# Nanobody variants against the gliding motility lipoprotein GldH

The target is the gliding motility lipoprotein GldH from Flavobacteriales.

Target sequence: MFNEYNSMPMAWHKDSVVKFNFQIKDSFARYNTYIKVRLNDEYMFNNIYVIAALENAQGLLLIDTLEYPMALNEGELIGRKFINIVENKLLHKENFTLVKDVEYKFSIKHAMRLINKTKGLESLEGILDIGYSVEKVK

Starting nanobody, numbered sequentially rather than by an antibody scheme: QWQLVESGGGLVQAGGSLRLSCTASGFTISSRRAGWYRQTAGNEREWVAFINRNGDTFYADSVKGRFTISRDNAKNTVYLQMNSLKPEDTAVYYCAAAPSQFSPQLHWGQGTPVTVSS

Predicted complex (target, then binder):
Amino acid sequence: MFNEYNSMPMAWHKDSVVKFNFQIKDSFARYNTYIKVRLNDEYMFNNIYVIAALENAQGLLLIDTLEYPMALNEGELIGRKFINIVENKLLHKENFTLVKDVEYKFSIKHAMRLINKTKGLESLEGILDIGYSVEKVK
Amino acid sequence: QWQLVESGGGLVQAGGSLRLSCTASGFTISSRRAGWYRQTAGNEREWVAFINRNGDTFYADSVKGRFTISRDNAKNTVYLQMNSLKPEDTAVYYCAAAPSQFSPQLHWGQGTPVTVSS
């Protein structure tokens, strides 16, 4: 099982690609993979758009544009709440077969869109950590 | 058994266009990830264009605005429309597709050569 976070010491810049290297040990198992996001109350959007990619040594295997809700219509952040932090575990791939002893690289960057604003959602405020987990399906 | 068969490669002058086709047999490509990759002599294979299960398309920076990937479900075929071709686009072009939605694994065609003369 893989479960790691990369912290954002500053806002998440559009050119900042977060990367995770992982392997699995059991090719007969099925896996669910998750994108994990820790937010604070500075996050100002109802959703998050990301581009996620998975590679092996031979190159790109998949790439997706993903949209996940982060807040209710009333503005309350969705997720598991701590004092100053809200944590989200967002399904990326379900019931996935992976190959043992293959070095996979998962990459993710934000792809936020702004209605009526041309200036610079270069950096996304309120993102504290971006994580990735690979978990066996029981 | 499944197969991917590329066609449409050849020789073209710079500024010209080609349309590559990749026809799948043994599985349905309409709900599968598929893409085009290319390889020049002495270099590693590089992705060029990708289409996911939902029909979203992705392009390498070197081809954005010039190349278009598409899928024709009725013909079980993926296309690469290549416009404004440059000599640096010269390569063997490979079709790749994922026969299973539950695996990242891609399967490859045999390749179709493209030569762009100056």

All structures and effects on binding are computed predictions, not measurements.

## 1. Q101N

The substitution Q101N in CDR3 improves predicted binding over the starting design. Asparagine keeps the amide of glutamine on a side chain one methylene shorter. Both residues only graze target Phe96, so the contacts do not explain the gain. This variant becomes the template, the design to which further substitutions are applied.

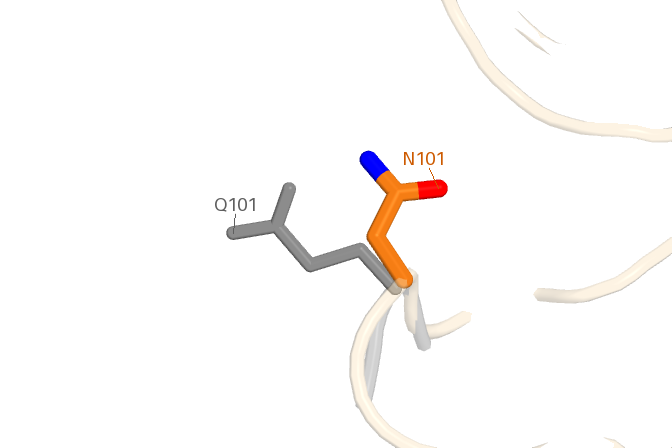
Q101N, with the old side chain gray and the new one orange; target residues, blue in close-ups, are too distant to be drawn here. The close-ups each come from a single predicted structure, whose polar contacts are dashed; some don't hold up in repeat predictions, and the text doesn't count them.

## 2. N101M

With N101M, the modelled interface deteriorates sharply. Asn101 lies at the margin of the interface near target Phe96, and the methionine variant cannot be placed reliably on the target. The position may favor a short, polar side chain, perhaps for its effect on the shape of CDR3. The template keeps Asn101.

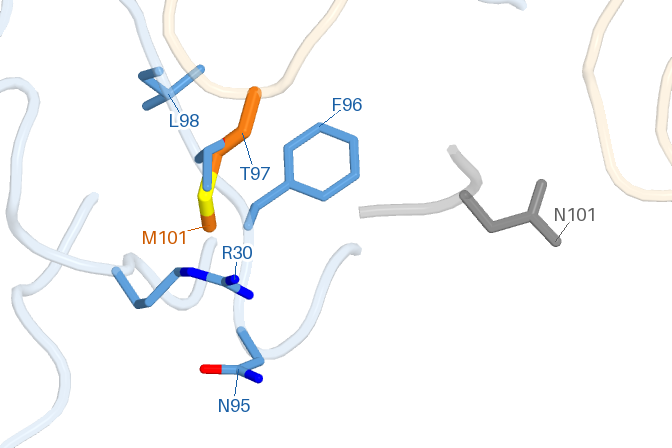
N101M laid onto the template's pose, near target Arg30 and Asn95 to Leu98.

## 3. R33V, F102G, P104F and Q105F

The variant combining R33V in CDR1 with F102G, P104F and Q105F in CDR3 is predicted to bind far more weakly. In the template, Arg33 hydrogen-bonds to the backbone of target Leu61, Phe102 pairs its backbone with target Thr97, and Gln105 brushes target Val99. Pro104 rests against target Leu54, Leu61, Phe96 and Leu98.

No dependable binding mode emerges for the variant. Glycine may loosen the loop and Phe104 may crowd the hydrophobic patch, but the effects cannot be separated. The template stands.

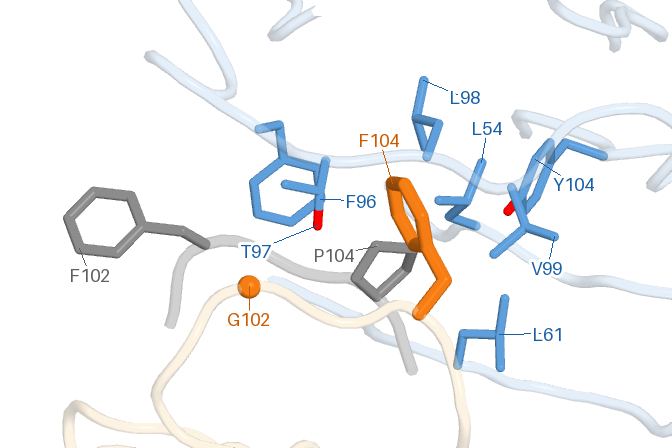
P104F and F102G laid onto the template's pose, with target Leu54, Leu61, Phe96 to Val99 and Tyr104.

## 4. S103E

S103E in CDR3 greatly reduces predicted binding. Ser103 makes only glancing contact with target Phe96 and Thr97, yet glutamate leaves the nanobody's placement uncertain. A longer, charged side chain may be hard to accommodate beside the backbone pairing made by binder Phe102. Serine is retained.

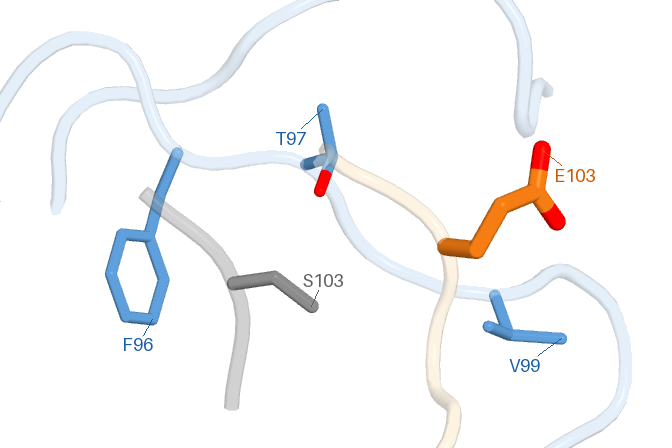
S103E superimposed on the template's pose, beside target Phe96, Thr97 and Val99.

## 5. R33V

When R33V is made alone, the modelled interface improves. Arg33 hydrogen-bonds to the backbone of target Leu61 and lies against Leu62. Valine gives up that bond and contacts target Leu60 and Leu62, a plausible match between a branched aliphatic side chain and a leucine-rich strand.

The nanobody also shifts. Its Asn52 gains a hydrogen bond to the backbone of target Ile63, its Phe58 reaches target Ile51, and its Ala98 meets target Leu61. In exchange, binder Phe50 leaves target Leu61 and Ile63, and binder Phe102 loses its backbone pairing with target Thr97. The gain may therefore reflect the whole rearrangement. This variant becomes the template.

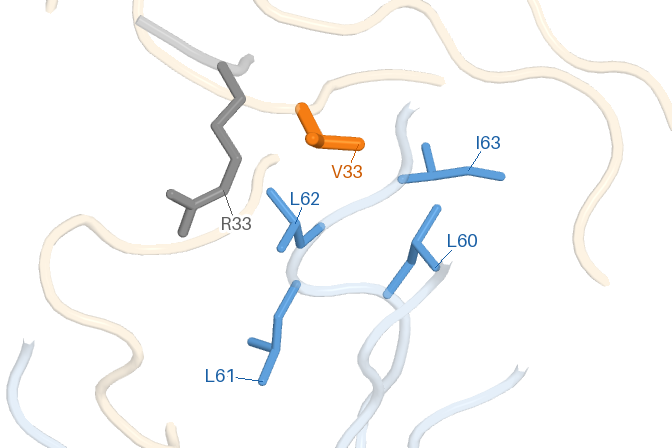
R33V beside target Leu60, Leu61, Leu62 and Ile63.

## 6. A98S

Predicted binding is essentially unchanged by A98S in CDR3. Alanine and serine both sit against target Leu61, and the added hydroxyl finds no hydrogen-bond partner on the target. Either small residue appears to fit, and the template keeps Ala98.

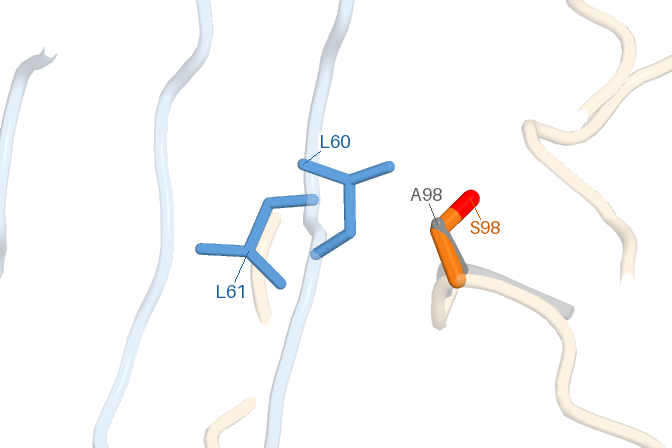
A98S next to target Leu60 and Leu61.

## 7. F50I, N52G, A98G and F102Y

Together, F50I and N52G in CDR2 and A98G and F102Y in CDR3 strongly reduce predicted binding. In the template, Phe50 and Ala98 contact target Leu60 and Leu61, respectively, and Asn52 hydrogen-bonds to target Asp64 and the Ile63 backbone. Binder Phe102 lies among target Leu54, Leu62, Phe96 and Leu98.

The variant yields no credible complex and is set aside. The glycines remove interacting side chains and tyrosine brings a hydroxyl into nonpolar surroundings, either of which could contribute.

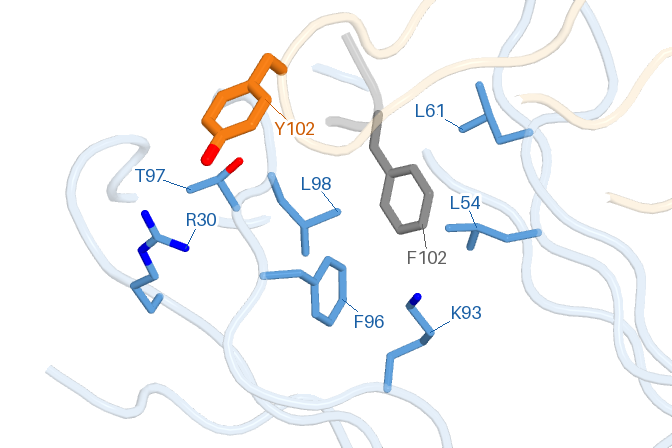
F102Y laid onto the template's pose, with target residues including Leu54, Leu61, Phe96 and Leu98.

## 8. S31N, V33R, P104A and Q105E

The variant carrying S31N and V33R in CDR1 with P104A and Q105E in CDR3 is predicted to bind more tightly. Position 31 has no lasting target contact before or after. The restored Arg33 trades valine's contact with target Leu60 for the hydrogen bond to the Leu61 backbone, while still touching Leu62.

In the template, Pro104 contacts target Val99 and Val102 and makes a backbone hydrogen bond to target Asn56. Ala104 instead lies against target Phe96 and Tyr104 and pairs its backbone with target Thr97. Unlike proline, alanine has a backbone NH to donate, which may favor this pairing. Binder Glu105 rests on target Val99, whereas Gln105 hydrogen-bonds to target Gln58.

The pose shifts as well. Binder Phe50 gains contacts with target Leu61, Leu62 and Ile63, while those acquired by binder Asn52, Phe58 and Ala98 in variant 5 disappear. No single substitution can be credited, and all four pass into the new template.

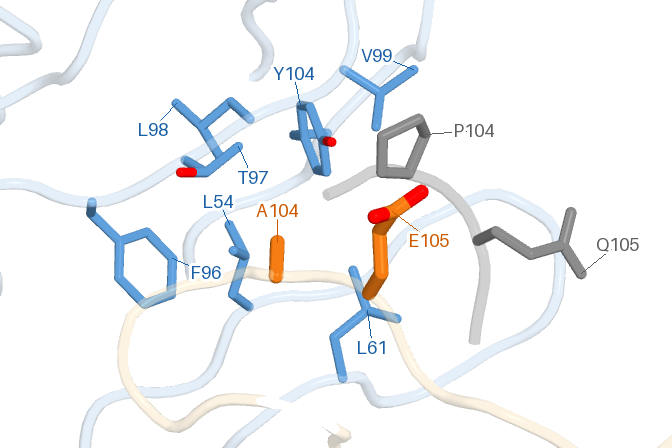
P104A and Q105E, with the old binder laid onto the new pose, near target Leu54, Leu61, Phe96 to Val99 and Tyr104.

## 9. S103H

The modelled interface deteriorates markedly with S103H. Ser103 skims target Phe96 and Thr97, while the histidine variant has no well-defined position on the target. Binder residues 102 and 104 now both pair with the target Thr97 backbone, and a ring between them may disturb that arrangement. Ser103 stays.

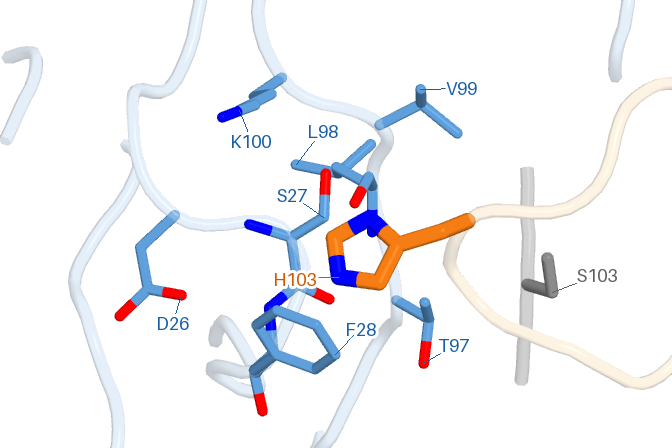
S103H overlaid on the template's pose, with target Asp26 to Phe28 and Thr97 to Lys100.

## 10. F102W

F102W leaves predicted binding about the same. Trp102 preserves the backbone pairing with target Thr97, although a further hydrogen bond to that residue is lost. In this pose the position interacts mainly through its backbone, which may explain why a larger aromatic ring is tolerated. The template retains Phe102.

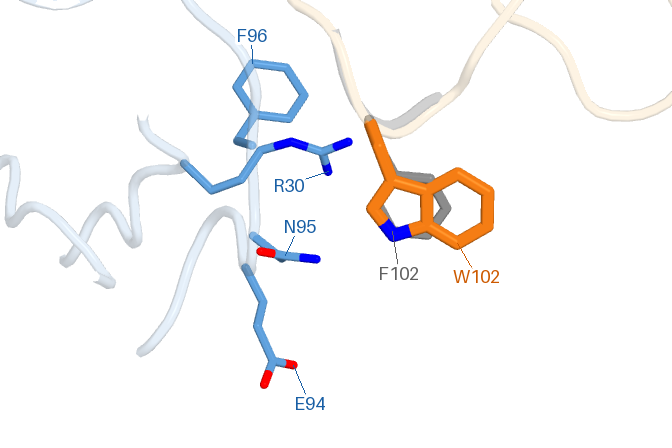
F102W near target Arg30, Glu94, Asn95 and Phe96.

## 11. A104W

The A104W variant is predicted to bind much more weakly. Ala104 fits against target Phe96 and Tyr104 while its backbone bonds to target Thr97. With tryptophan, no reliable complex is obtained, probably because the indole is too bulky to let the backbones approach each other. Alanine is kept.

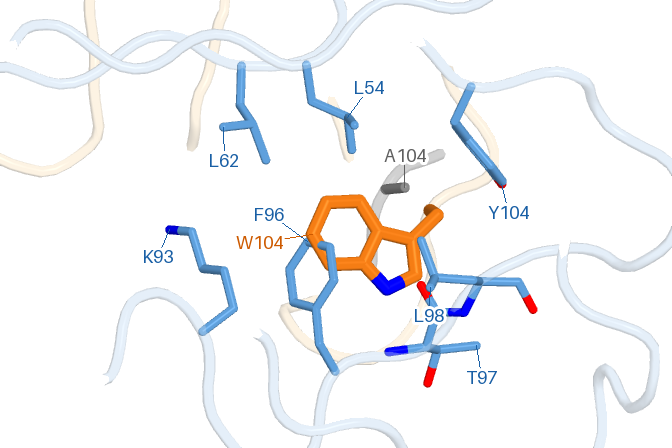
A104W laid onto the template's pose, among target residues including Leu54, Phe96, Thr97 and Tyr104.

## 12. R33V, F50Y, N52W and F58Y

Combining R33V with the CDR2 substitutions F50Y, N52W and F58Y severely reduces predicted binding. The four template residues together cover the target strand from Leu60 to Asp64, and the variant cannot be positioned with confidence.

Tryptophan removes the amide that bonds to target Asp64, and the tyrosines add hydroxyls to a largely hydrophobic contact. The cause is not isolated, and R33V alone is favorable in an earlier template. None of these substitutions is carried forward.

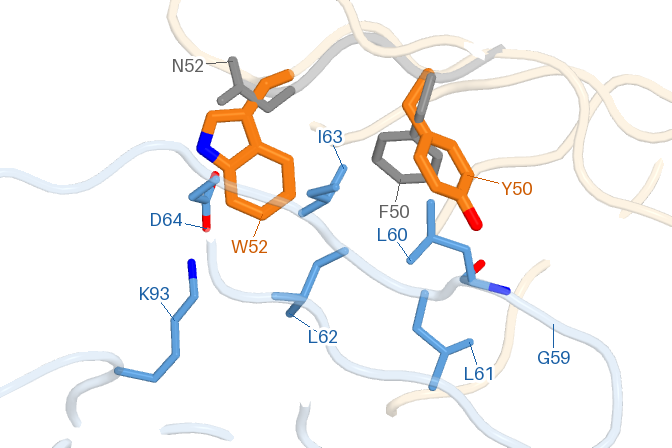
F50Y and N52W superimposed on the template's pose, along target Gly59 to Asp64 and Lys93.

## 13. F50W

Predicted binding is reduced by F50W. Like phenylalanine, tryptophan spans target Leu60, Leu61, Leu62 and Ile63, so the contacts alone do not account for the loss. The larger ring may fit less comfortably against the strand. Phe50 remains in the template.

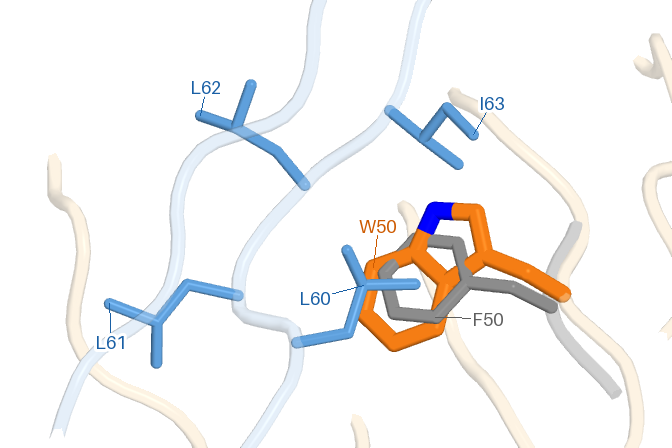
F50W against target Leu60 to Ile63.

## 14. S103N

With S103N, the nanobody is predicted to bind far more weakly. Serine's light contact with target Phe96 and Thr97 gives way to an uncertain binding mode. Glutamate, histidine and asparagine differ in chemistry but are all larger than serine, suggesting that space is limited or that the loop's shape depends on serine. The template is unchanged.

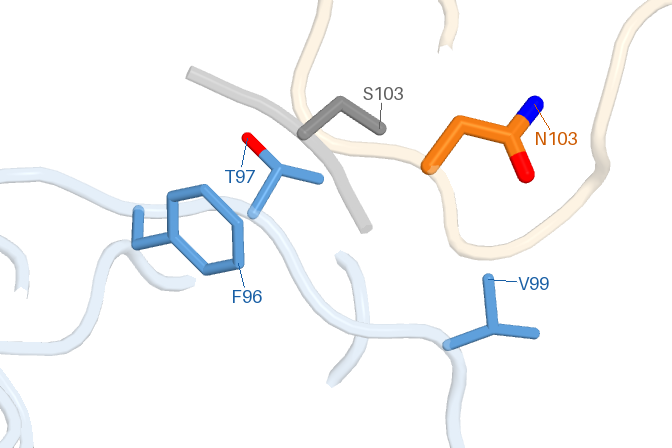
S103N overlaid on the template's pose, beside target Phe96, Thr97 and Val99.

## 15. F50Y, N101L, F102Y and S103F

The modelled interface deteriorates greatly when F50Y, N101L, F102Y and S103F are combined. These substitutions alter both the ring covering target Leu60 to Ile63 and the CDR3 segment beside target Phe96 and Thr97, and no trustworthy pose results. Hydrophobic Leu101 and bulky Phe103 resemble unfavorable single substitutions at those binder positions, although their shares here are unknown. The variant is not adopted.

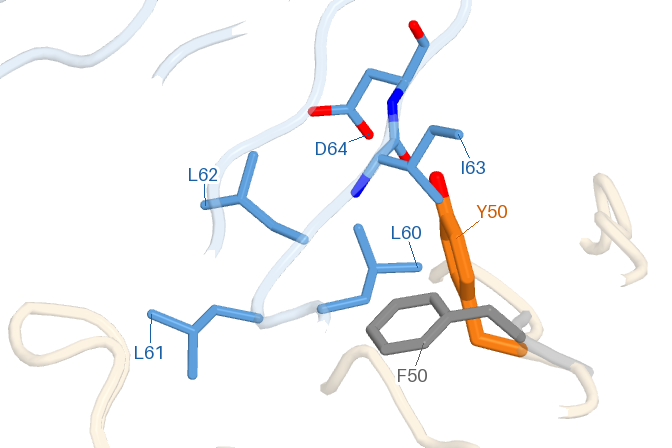
F50Y laid onto the template's pose, along target Leu60 to Asp64.

## 16. R33Y

R33Y reduces predicted binding by a wide margin. Arg33 lies along target Leu62 and bonds to the Leu61 backbone, whereas the tyrosine variant finds no convincing placement. Since both arginine and valine can be accommodated here, the difficulty may be a large, rigid ring that can neither bend like the former nor tuck in like the latter. Arg33 is retained.

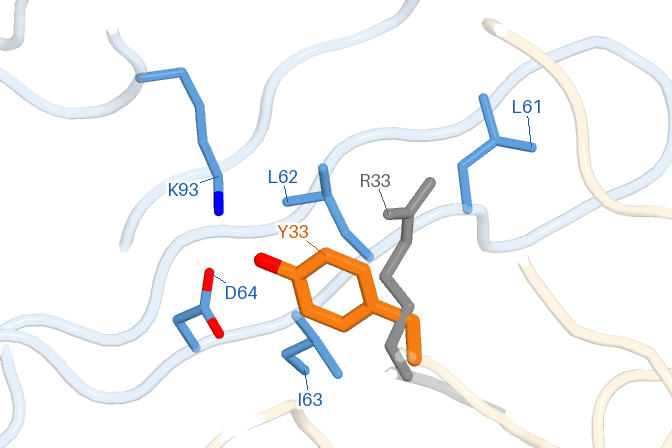
R33Y superimposed on the template's pose, with target Leu61 to Asp64 and Lys93.

## 17. R33D, F50I, N101I and F102Q

The variant with R33D, F50I, N101I and F102Q is predicted to bind much more weakly. Asp33 loses arginine's contacts and places a negative charge near target Asp64, where repulsion is likely. Binder Ile50 reaches target Leu60 and Ile63 but no longer Leu61 or Leu62. In CDR3, Ile101 only grazes target Phe96, as asparagine does, while Gln102 keeps the backbone pairing with target Thr97 and adds a hydrogen bond to target Arg30.

Elsewhere, binder Asn52 loses its bond to target Asp64, and binder Ala104 gains contact with target Leu61 but loses its pairing with Thr97. The losses appear to outweigh the gains, though no one substitution can be blamed. The template stands.

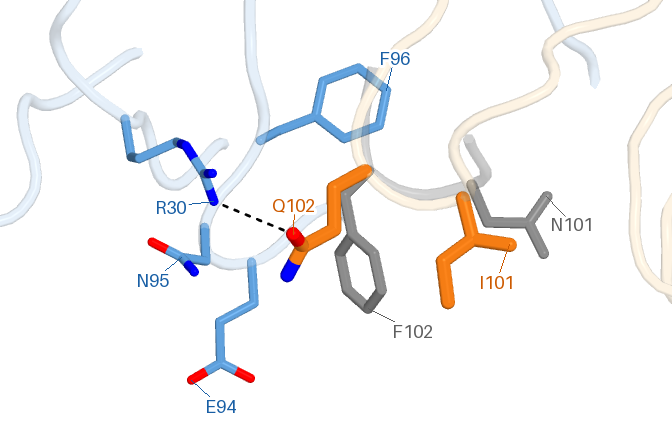
F102Q and N101I near target Arg30, Glu94, Asn95 and Phe96.

## 18. F50M, N52E, F58L and F102V

The set F50M, N52E, F58L and F102V sharply reduces predicted binding. It removes the binder rings that cover target Leu60 to Asp64, puts a carboxylate in place of the amide that bonds to Asp64, and introduces a branched residue where CDR3 pairs with target Thr97. Poorer packing and charge repulsion are plausible causes, but the variant's pose is too uncertain to tell. The template is kept.

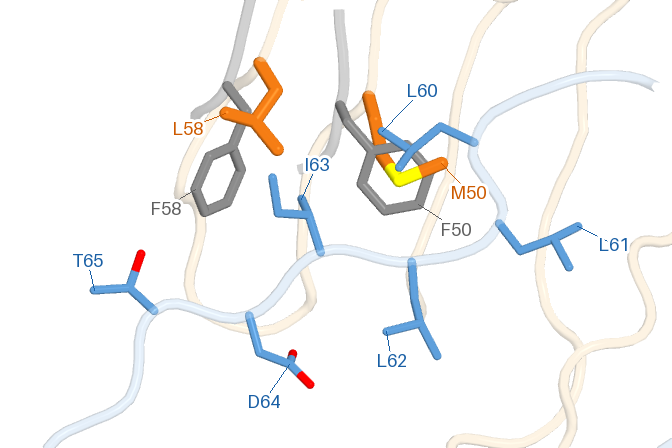
F50M and F58L along target Leu60 to Thr65.

## Final design and what the target favors

Variant 8 is the best of the series, differing from the start by S31N, Q101N, P104A and Q105E. It is predicted to bind far more tightly than the starting nanobody, and its interface is modelled with moderate confidence.

Final sequence: QWQLVESGGGLVQAGGSLRLSCTASGFTISNRRAGWYRQTAGNEREWVAFINRNGDTFYADSVKGRFTISRDNAKNTVYLQMNSLKPEDTAVYYCAAAPSNFSAELHWGQGTPVTVSS

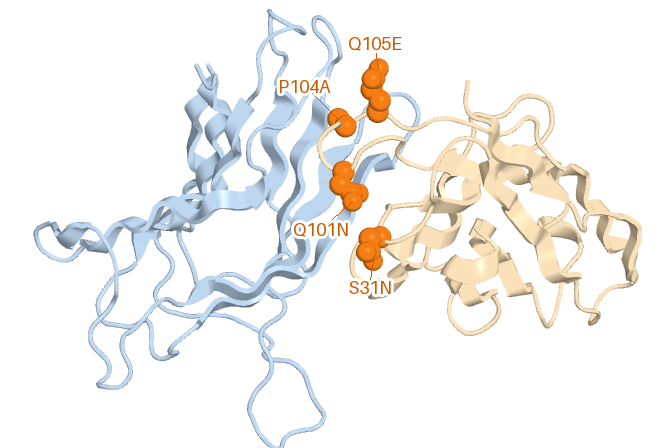
The final complex, with the target pale blue, the binder pale orange and the side chains that differ from the start as orange spheres.

The predictions favor a binder that covers the target strand from Leu60 to Asp64 with aromatic rings and anchors it with hydrogen bonds. Binder Trp47, Phe50, Phe58 and Leu106 supply the packing, with phenylalanine preferred to tryptophan at position 50. Binder Tyr37 and Arg33 bond to the strand's backbone, and Asn52 bonds to target Asp64. Valine also suits position 33 in a shifted pose. Binder positions 37, 47 and 106 are never varied, and 52 and 58 change only in combinations, so their preferences are less certain.

Against the target loop from Phe96 to Val99, the predictions favor a CDR3 whose residues 102 and 104 pair with the backbone of target Thr97. The preferred loop has a short amide at 101, serine at 103 and a small alanine at 104. It accepts phenylalanine or tryptophan at 102, and its Glu105 rests on target Val99.

The models argue against methionine at binder position 101, larger residues at 103, tryptophan at 104 and tyrosine at 33. Combined substitutions also suggest avoiding acidic residues at 33 or 52, near target Asp64, and the loss of the CDR2 phenylalanines. Positions 101 and 103 show that a residue with little direct contact can still strongly affect predicted binding.